Student: A histidine wedged between an aspartate and a glutamate stands out at this site. The target is bacterial molybdopterin converting factor subunit 1, and the binder is an antibody Fv.

Target: MKTVTIRYFAVLRERRGLAVEQKTTSCETVRELVDTLIAEHRLGLPSALIRVAIDHEFVDPADPLQEGSELVLIPPVAGG

Starting design: VH: EVTLKESGPALVKPTQTLTLTCTFSGFSLSTSRVSAGWIRQPPGKALEWLANIGSKGSKNYNPSLKNRLTISKDTSKNQVVLTMTNMDPVDTATYYCARGASSERNVWGQGTMVTVSS VL: DIQMTQSPSSLSASVGDRVTITCLASEDIDDYLAWYQQKPGKAPKLLIYAAILLKSGVPSRFSGSGSGTDYTLTISSLQPEDFATYYCQQYLFFPLTFGGGTKVEIK

Predicted complex (target, then binder):
Amino acid sequence: MKTVTIRYFAVLRERRGLAVEQKTTSCETVRELVDTLIAEHRLGLPSALIRVAIDHEFVDPADPLQEGSELVLIPPVAGG
Amino acid sequence: EVTLKESGPALVKPTQTLTLTCTFSGFSLSTSRVSAGWIRQPPGKALEWLANIGSKGSKNYNPSLKNRLTISKDTSKNQVVLTMTNMDPVDTATYYCARGASSERNVWGQGTMVTVSS
Amino acid sequence: DIQMTQSPSSLSASVGDRVTITCLASEDIDDYLAWYQQKPGKAPKLLIYAAILLKSGVPSRFSGSGSGTDYTLTISSLQPEDFATYYCQQYLFFPLTFGGGTKVEIK
Repeated sequence: MKTVTIRYFAVLRERRGLAVEQKTTSCETVRELVDTLIAEHRLGLPSALIRVAIDHEFVDPADPLQEGSELVLIPPVAGG
Repeated sequence: EVTLKESGPALVKPTQTLTLTCTFSGFSLSTSRVSAGWIRQPPGKALEWLANIGSKGSKNYNPSLKNRLTISKDTSKNQVVLTMTNMDPVDTATYYCARGASSERNVWGQGTMVTVSS
Repeated sequence: DIQMTQSPSSLSASVGDRVTITCLASEDIDDYLAWYQQKPGKAPKLLIYAAILLKSGVPSRFSGSGSGTDYTLTISSLQPEDFATYYCQQYLFFPLTFGGGTKVEIK
């Protein structure tokens, strides 16, 4: 089990109803976490359209999820 | 347990280049990518951020230091290195390395004092 | 660059007092605000990140609040080990910037 911090932006923040939360999860990859969050909170976007940043860098969906990470979920910008 | 240790010269003459090394213990840079940064603190003064290298290799520098800084990562030695050119007495400070952004994974080294004088 | 203005620069307080330190950012930093504690001769130690989240192992008497440009660190009941200098830091945009510090001294 890992505890991570999740920040939501734009439409994801609106649909989640909060800007930041901590989550304890058994997910092993960034992709698994994003898929879980979409399903649990009905975020309404496919994971392929959501970019994830950690420490000011975009990460790959296959990257391992690490204890204590702060993940920023960034939806597509308007017009895309 | 992850720990960080700064190493480098305690005394540097004006105009010389400072090279500082941050060595990670309890964690491998080659298998678990990590962001790292350097911060300095002149005696009795506030903290000043210098540079950051991200887990994917992005580099960011304090623009007030006029391209005097270079940060790099040597995964084979488990080290992050800062180079600062054209040292001046005003650069006298304790230099810290730190892992991660200001978040749960944040860890600082103990710091190393660098004095710049003739 | 985002300037961080911290106040007060110093304060004197007694054990048991409620202490409040403020930090103003020159522009909206969207809760990308950290609080550090530093004791003489030691490295800074992260207390709070994301404006409100306590780092693991930090006592619950520490709390963060605020949003936008205005942020506050509160120590609900000051303990002897809390006499230190406190720094805020924004980490939304590079360059990362620190406040000037608040020295909390025993009265």

How does the Fv meet that histidine?

Tutor: VL Phe94 rests against it, at His56, while VH hydrogen-bonds to the flanking Asp55 and Glu57. VL also covers the strands bearing Arg7 and Gln22. Binder residues carry VH or VL, all others are the target's, and numbering is sequential along each chain. Every structure and binding effect here is a computed estimate, with nothing measured. Each round starts from the parent, the best design so far.

Student: Give me a call on VH p.Arg105Lys/VL p.Tyr32Trp: keep, cut, or indifferent?

Tutor: Cut; predicted binding worsens sharply. In the parent, VH Arg105 hydrogen-bonds to Gln66, and VL Tyr32 lies against Arg7 and Phe9. The variant cannot be placed reliably, so neither swap can be singled out.

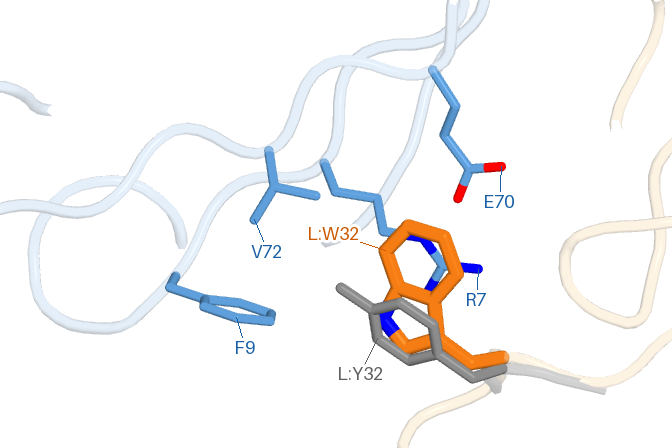
VL p.Tyr32Trp overlaid on the parent's pose near Arg7 and Phe9, with the old side chain gray, the new orange and target residues blue. In every panel, a dashed line is a polar contact in that particular model; the discussion ignores those that don't recur across predictions.

Student: What does VH p.Gly100Ser/VL p.Tyr91Ser do to binding?

Tutor: It weakens predicted binding. VL Ser91 keeps the backbone hydrogen bond to His56 but loses the tyrosine's bonds to Arg7 and Glu70, probably for lack of reach. VH Ser100 finds no lasting contact.

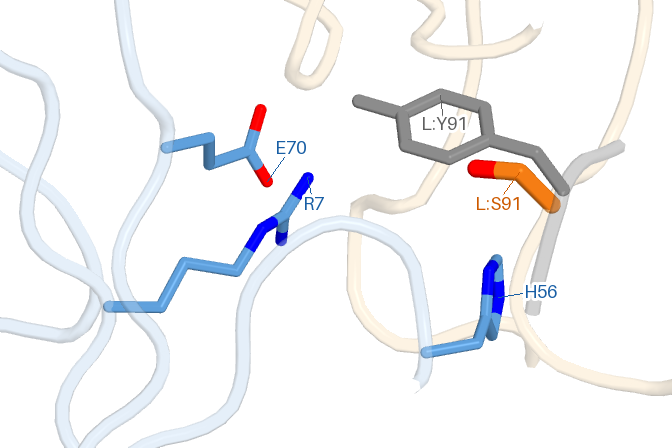
VL p.Tyr91Ser with Arg7, His56 and Glu70.

Student: Is complex formation favoured or disfavoured by VH p.Ser32Lys/VL p.Phe94His?

Tutor: Strongly disfavoured, in the prediction. VH Ser32 only grazes Gln66, while VL Phe94 covers His56. A more polar ring may suit that spot poorly, but no dependable complex emerges to show it.

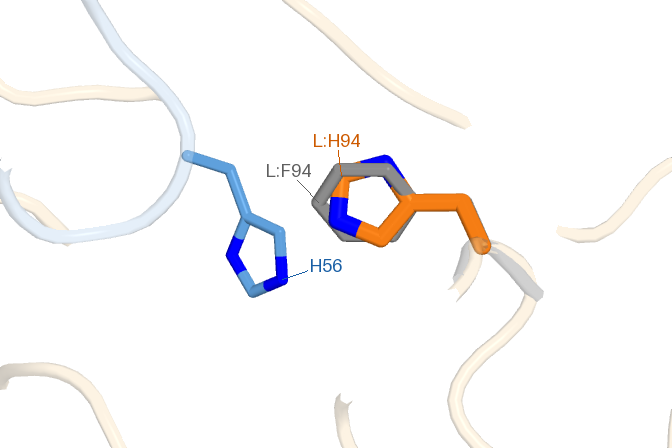
VL p.Phe94His overlaid on the parent's pose beside His56.

Student: Tell me whether VH p.Lys56Tyr/VH p.Gly100Lys gains or loses affinity.

Tutor: It loses much of its predicted affinity, and its placement is uncertain. Tyrosine cannot reproduce the salt bridges from VH Lys56 to Asp60 and Asp63, and VH Lys100 may be too bulky beside Asp55.

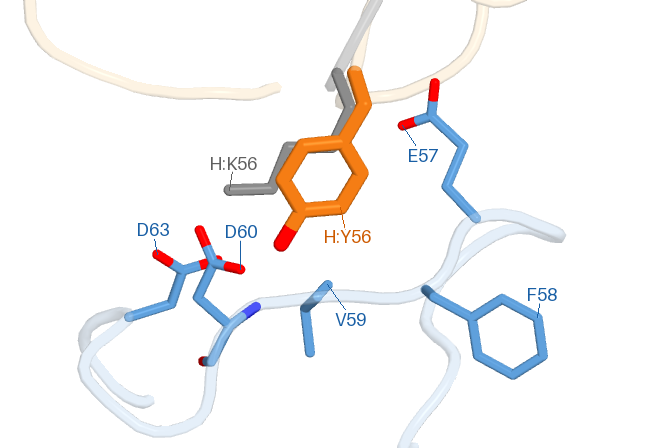
VH p.Lys56Tyr overlaid on the parent's pose near Glu57, Asp60 and Asp63.

Student: How's binding affected by VH p.Arg105Asn/VL p.Leu53Phe?

Tutor: Positively, by prediction, so this becomes the parent. VL Leu53 leans on Gln22 alone, whereas phenylalanine spreads across Thr5, Val20, Glu21 and Gln22. That coverage may outweigh the losses: VH Asn105 retains only Gly68, and VL Tyr49 lets go of Thr5.

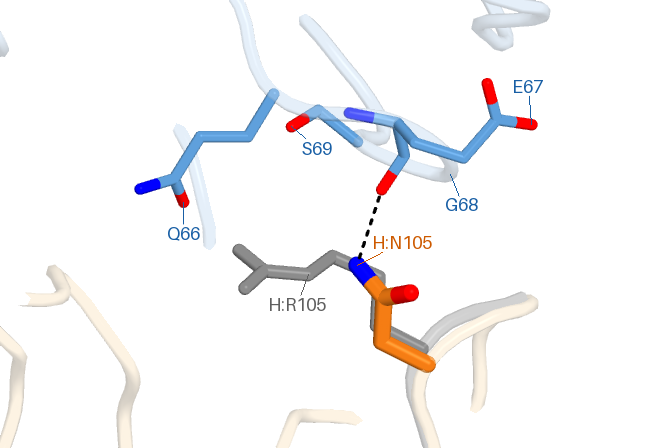
VH p.Arg105Asn with Gln66, Glu67 and Gly68.

Student: Keep, cut, or indifferent on VL p.Tyr49Asn/VL p.Phe53Asn?

Tutor: Cut; modelled binding is far worse, with no trustworthy arrangement. Both rings near Gln22 give way to small amides, which presumably cannot span the same strand surface.

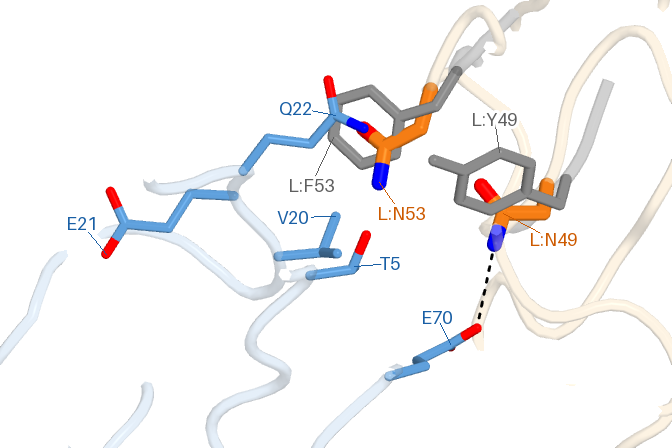
VL p.Tyr49Asn/VL p.Phe53Asn with Thr5, Val20 and Gln22.

Student: What does VH p.Gly54Ala/VH p.Gly100Asp do to binding?

Tutor: It is expected to weaken it. VH Ala54 gains contact with Glu57, but VH Asp100 puts negative charge beside Asp55, a likely source of repulsion. VH Lys56 also loses its salt bridge to Asp60.

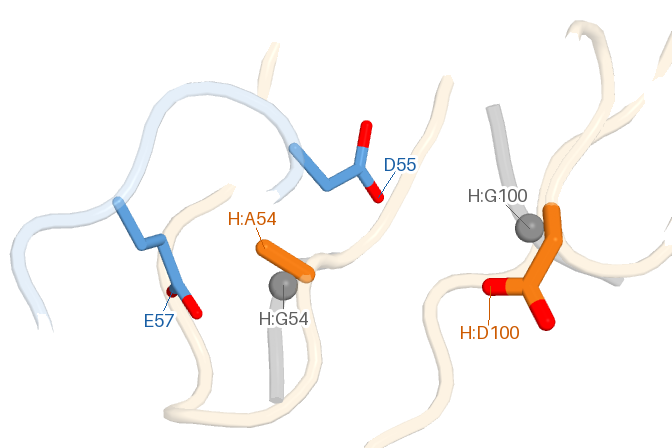
VH p.Gly54Ala/VH p.Gly100Asp with Asp55 and Glu57.

Student: Does VL p.Tyr32Asn/VL p.Phe53Gln favour or disfavour the complex?

Tutor: It heavily disfavours it, as computed. VL Asn32 hydrogen-bonds to Arg7 instead of lying against it, while VL Asp31 and VL Tyr91 lose their bonds to that arginine. VL Gln53 holds only Val20. Polar contacts seem a poor trade for these rings.

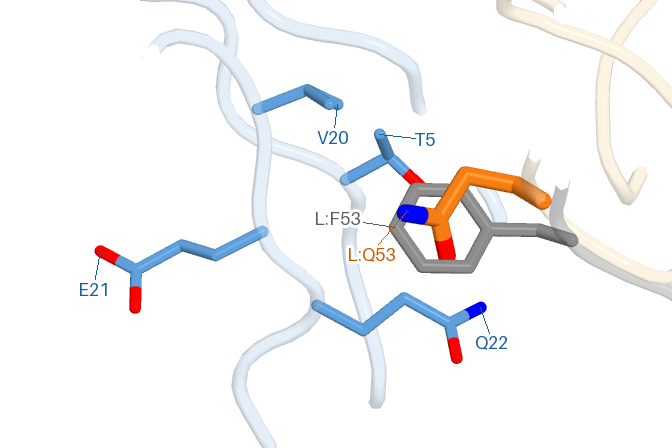
VL p.Phe53Gln with Thr5, Val20, Glu21 and Gln22.

Student: Does VH p.Asn105Tyr/VL p.Tyr91Lys gain or lose affinity?

Tutor: It is predicted to lose a great deal. The swaps enlarge the residue against Gly68 and remove the tyrosine linking Arg7 and Glu70. Lysine might repel Arg7, but without a credible pose that remains conjecture.

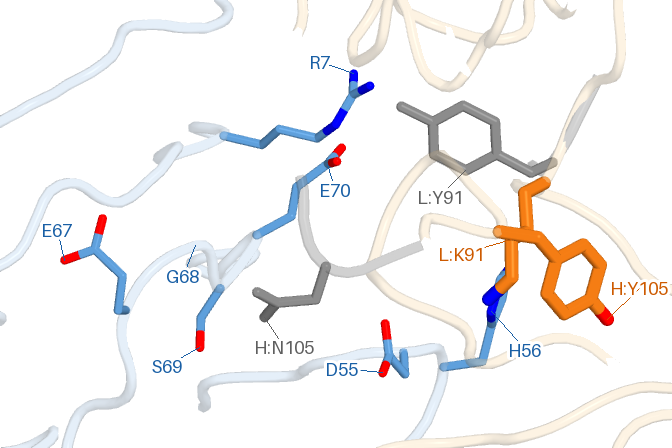
VH p.Asn105Tyr/VL p.Tyr91Lys overlaid on the parent's pose near Arg7, Gly68 and Glu70.

Student: How's binding affected by VH p.Ala101Arg/VH p.Glu104Gln?

Tutor: Very negatively, in the model. Where alanine skims Asp55, VH Arg101 forms a salt bridge and also bonds to His56, and VH Gln104 still meets Gly68. However, VH Lys56 loses its bridge to Asp60, and VL Tyr91 its backbone bond to His56. The contacts don't readily explain so large a drop.

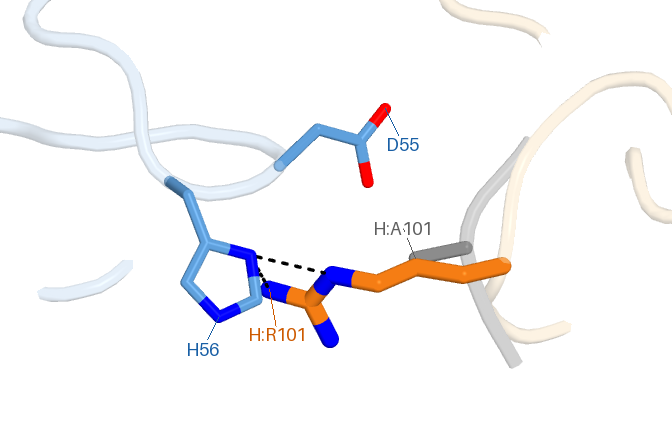
VH p.Ala101Arg with Asp55 and His56.

Student: Your call on VH p.Asn105His/VL p.Tyr32Trp?

Tutor: Cut; predicted binding worsens. VH His105 adds a hydrogen bond to the Glu67 backbone, and VL Trp32 reaches Val72 as well as Arg7. Those apparent gains leave the decline unexplained.

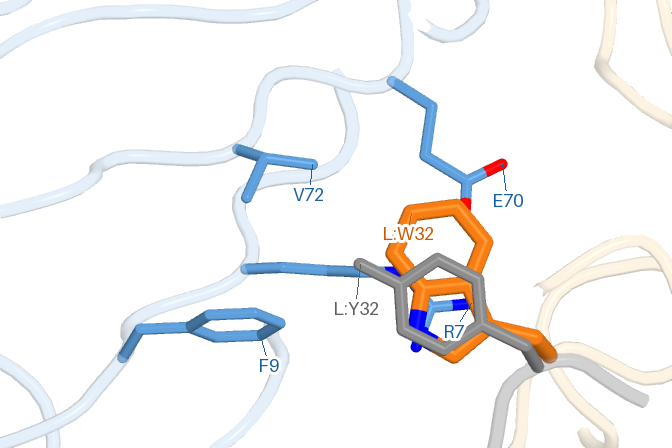
VL p.Tyr32Trp with Arg7, Phe9 and Val72.

Student: What does VH p.Ser58Gln/VL p.Leu92His do to binding?

Tutor: It greatly weakens computed binding, and the Fv finds no convincing position. In the parent, VH Ser58 hydrogen-bonds to Glu57 and VL Leu92 makes a backbone bond to His56. The replacements may fit poorly around that loop.

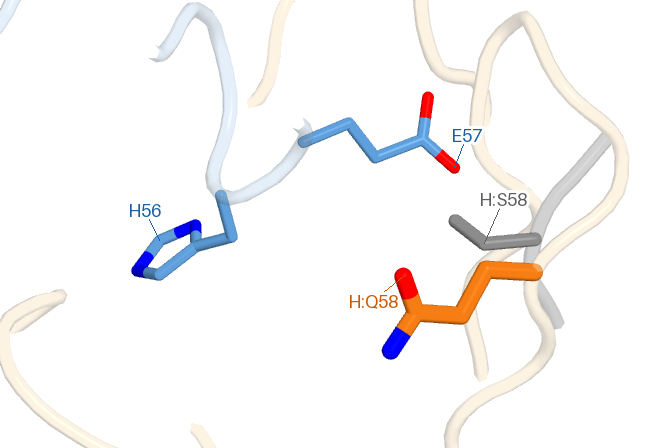
VH p.Ser58Gln with His56 and Glu57.

Student: Is complex formation favoured or disfavoured by VH p.Gly57Asp/VL p.Phe53Leu?

Tutor: Disfavoured, by prediction. VH Asp57 loses the glycine's backbone bond to Glu57 and brings an acid toward an acidic loop. VL Leu53 merely brushes the patch that phenylalanine covers. Either could contribute.

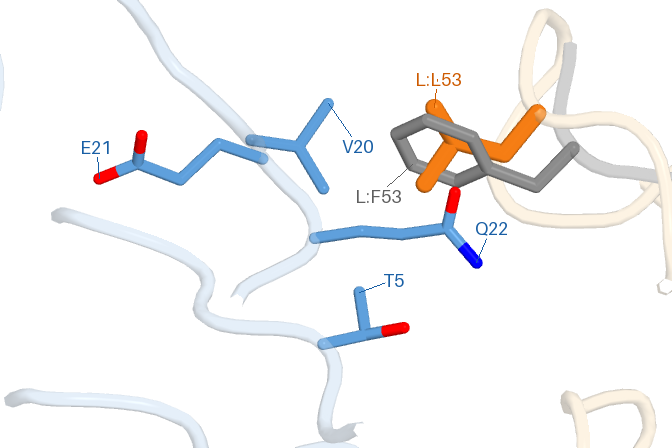
VL p.Phe53Leu with Thr5, Val20 and Gln22.

Student: Tell me whether VL p.Tyr49Phe/VL p.Phe94Arg gains or loses affinity.

Tutor: It loses predicted affinity steeply. One swap deletes the hydroxyl available to Gln22, and the other replaces the ring on His56 with a flexible cation. The resulting structure is too uncertain to apportion blame.

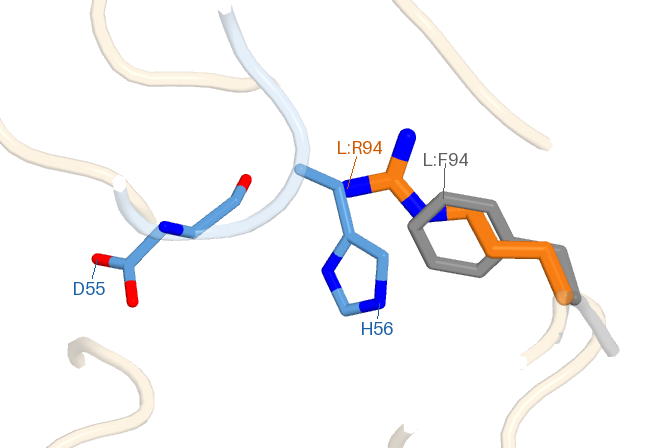
VL p.Phe94Arg overlaid on the parent's pose near Asp55 and His56.

Student: How's binding affected by VH p.Glu104Arg/VL p.Tyr32Phe?

Tutor: Positively, as modelled, and both swaps join the parent. VH Arg104 keeps Gly68, reaches Thr3 and forms a salt bridge with Glu67, which glutamate cannot do. VL Phe32 stays on Arg7 and adds the nonpolar Phe9 and Val72. Charge pairing and hydrophobic packing may both help.

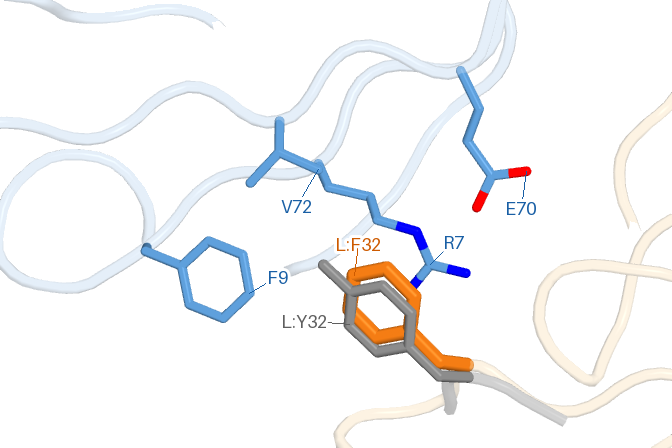
VL p.Tyr32Phe with Arg7, Phe9 and Val72.

Student: Keep, cut, or indifferent on VH p.Gly54Leu/VL p.Asp31Ala?

Tutor: Keep; predicted binding improves, making this the parent. Glycine hardly reaches Glu57, whereas VH Leu54 settles against both it and His56, plausibly filling a gap. VL Ala31 preserves the backbone bond to Arg7, which needs no acidic side chain.

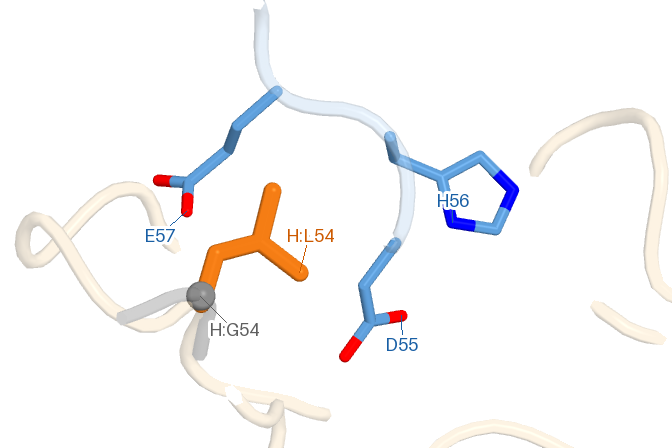
VH p.Gly54Leu with Asp55, His56 and Glu57.

Student: What does VH p.Arg33Ile/VL p.Tyr49Gly do to binding?

Tutor: Nothing notable; predicted binding holds steady, and the parent stays. VH Ile33 keeps Ile54, Val59 and the backbone bond to Gln66, trading a salt bridge with Asp63 for simple contact. VL Gly49 gives up the bond to Gln22. Both lost interactions seem dispensable here.

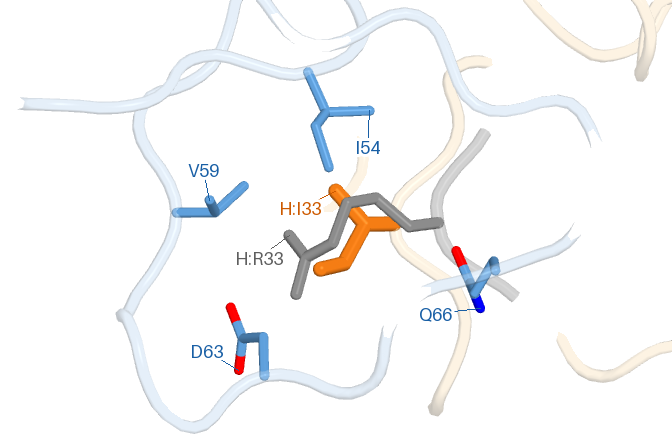
VH p.Arg33Ile with Ile54, Val59, Asp63 and Gln66.

Student: Which design is best overall?

Tutor: The one carrying VH p.Gly54Leu/p.Glu104Arg/p.Arg105Asn and VL p.Asp31Ala/p.Tyr32Phe/p.Leu53Phe. It is predicted to bind far better than the start, with a confidently modelled interface.

Its sequence: VH: EVTLKESGPALVKPTQTLTLTCTFSGFSLSTSRVSAGWIRQPPGKALEWLANILSKGSKNYNPSLKNRLTISKDTSKNQVVLTMTNMDPVDTATYYCARGASSRNNVWGQGTMVTVSS VL: DIQMTQSPSSLSASVGDRVTITCLASEDIDAFLAWYQQKPGKAPKLLIYAAIFLKSGVPSRFSGSGSGTDYTLTISSLQPEDFATYYCQQYLFFPLTFGGGTKVEIK

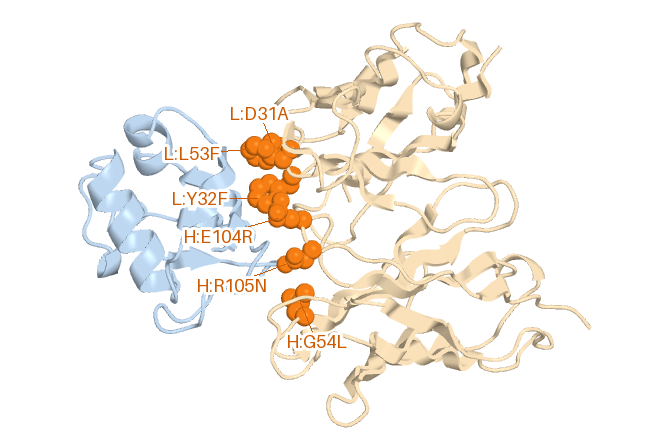
The whole final complex, target pale blue and binder pale orange, with side chains that differ from the start as orange spheres.

Student: So what does this target want from a binder?

Tutor: Every round pairs two swaps, so individual preferences are inferences. On the strands, the predictions favour aromatic rings: VL Phe53 over Thr5 and Val20 through Gln22, VL Phe32 against Arg7, Phe9 and Val72, and VL Tyr91 bonding to Arg7 and Glu70.

Around His56 they favour hydrophobic side chains, VH Leu54 and VL Phe94, with hydrogen bonds from VH Ser35 to Asp55 and backbone bonds from VH Ser55 and VH Lys56 to Glu57. Near Glu67 they favour positive VH Arg104 beside compact VH Asn105.

Designs fare worse with small polar replacements for those rings, tryptophan at VL 32, histidine or arginine at VL 94, or acids facing Asp55 and Glu57. The predictions also favour leaving VH Ser58, VH Gly100 and VH Ala101 small, even where a longer side chain offers a salt bridge.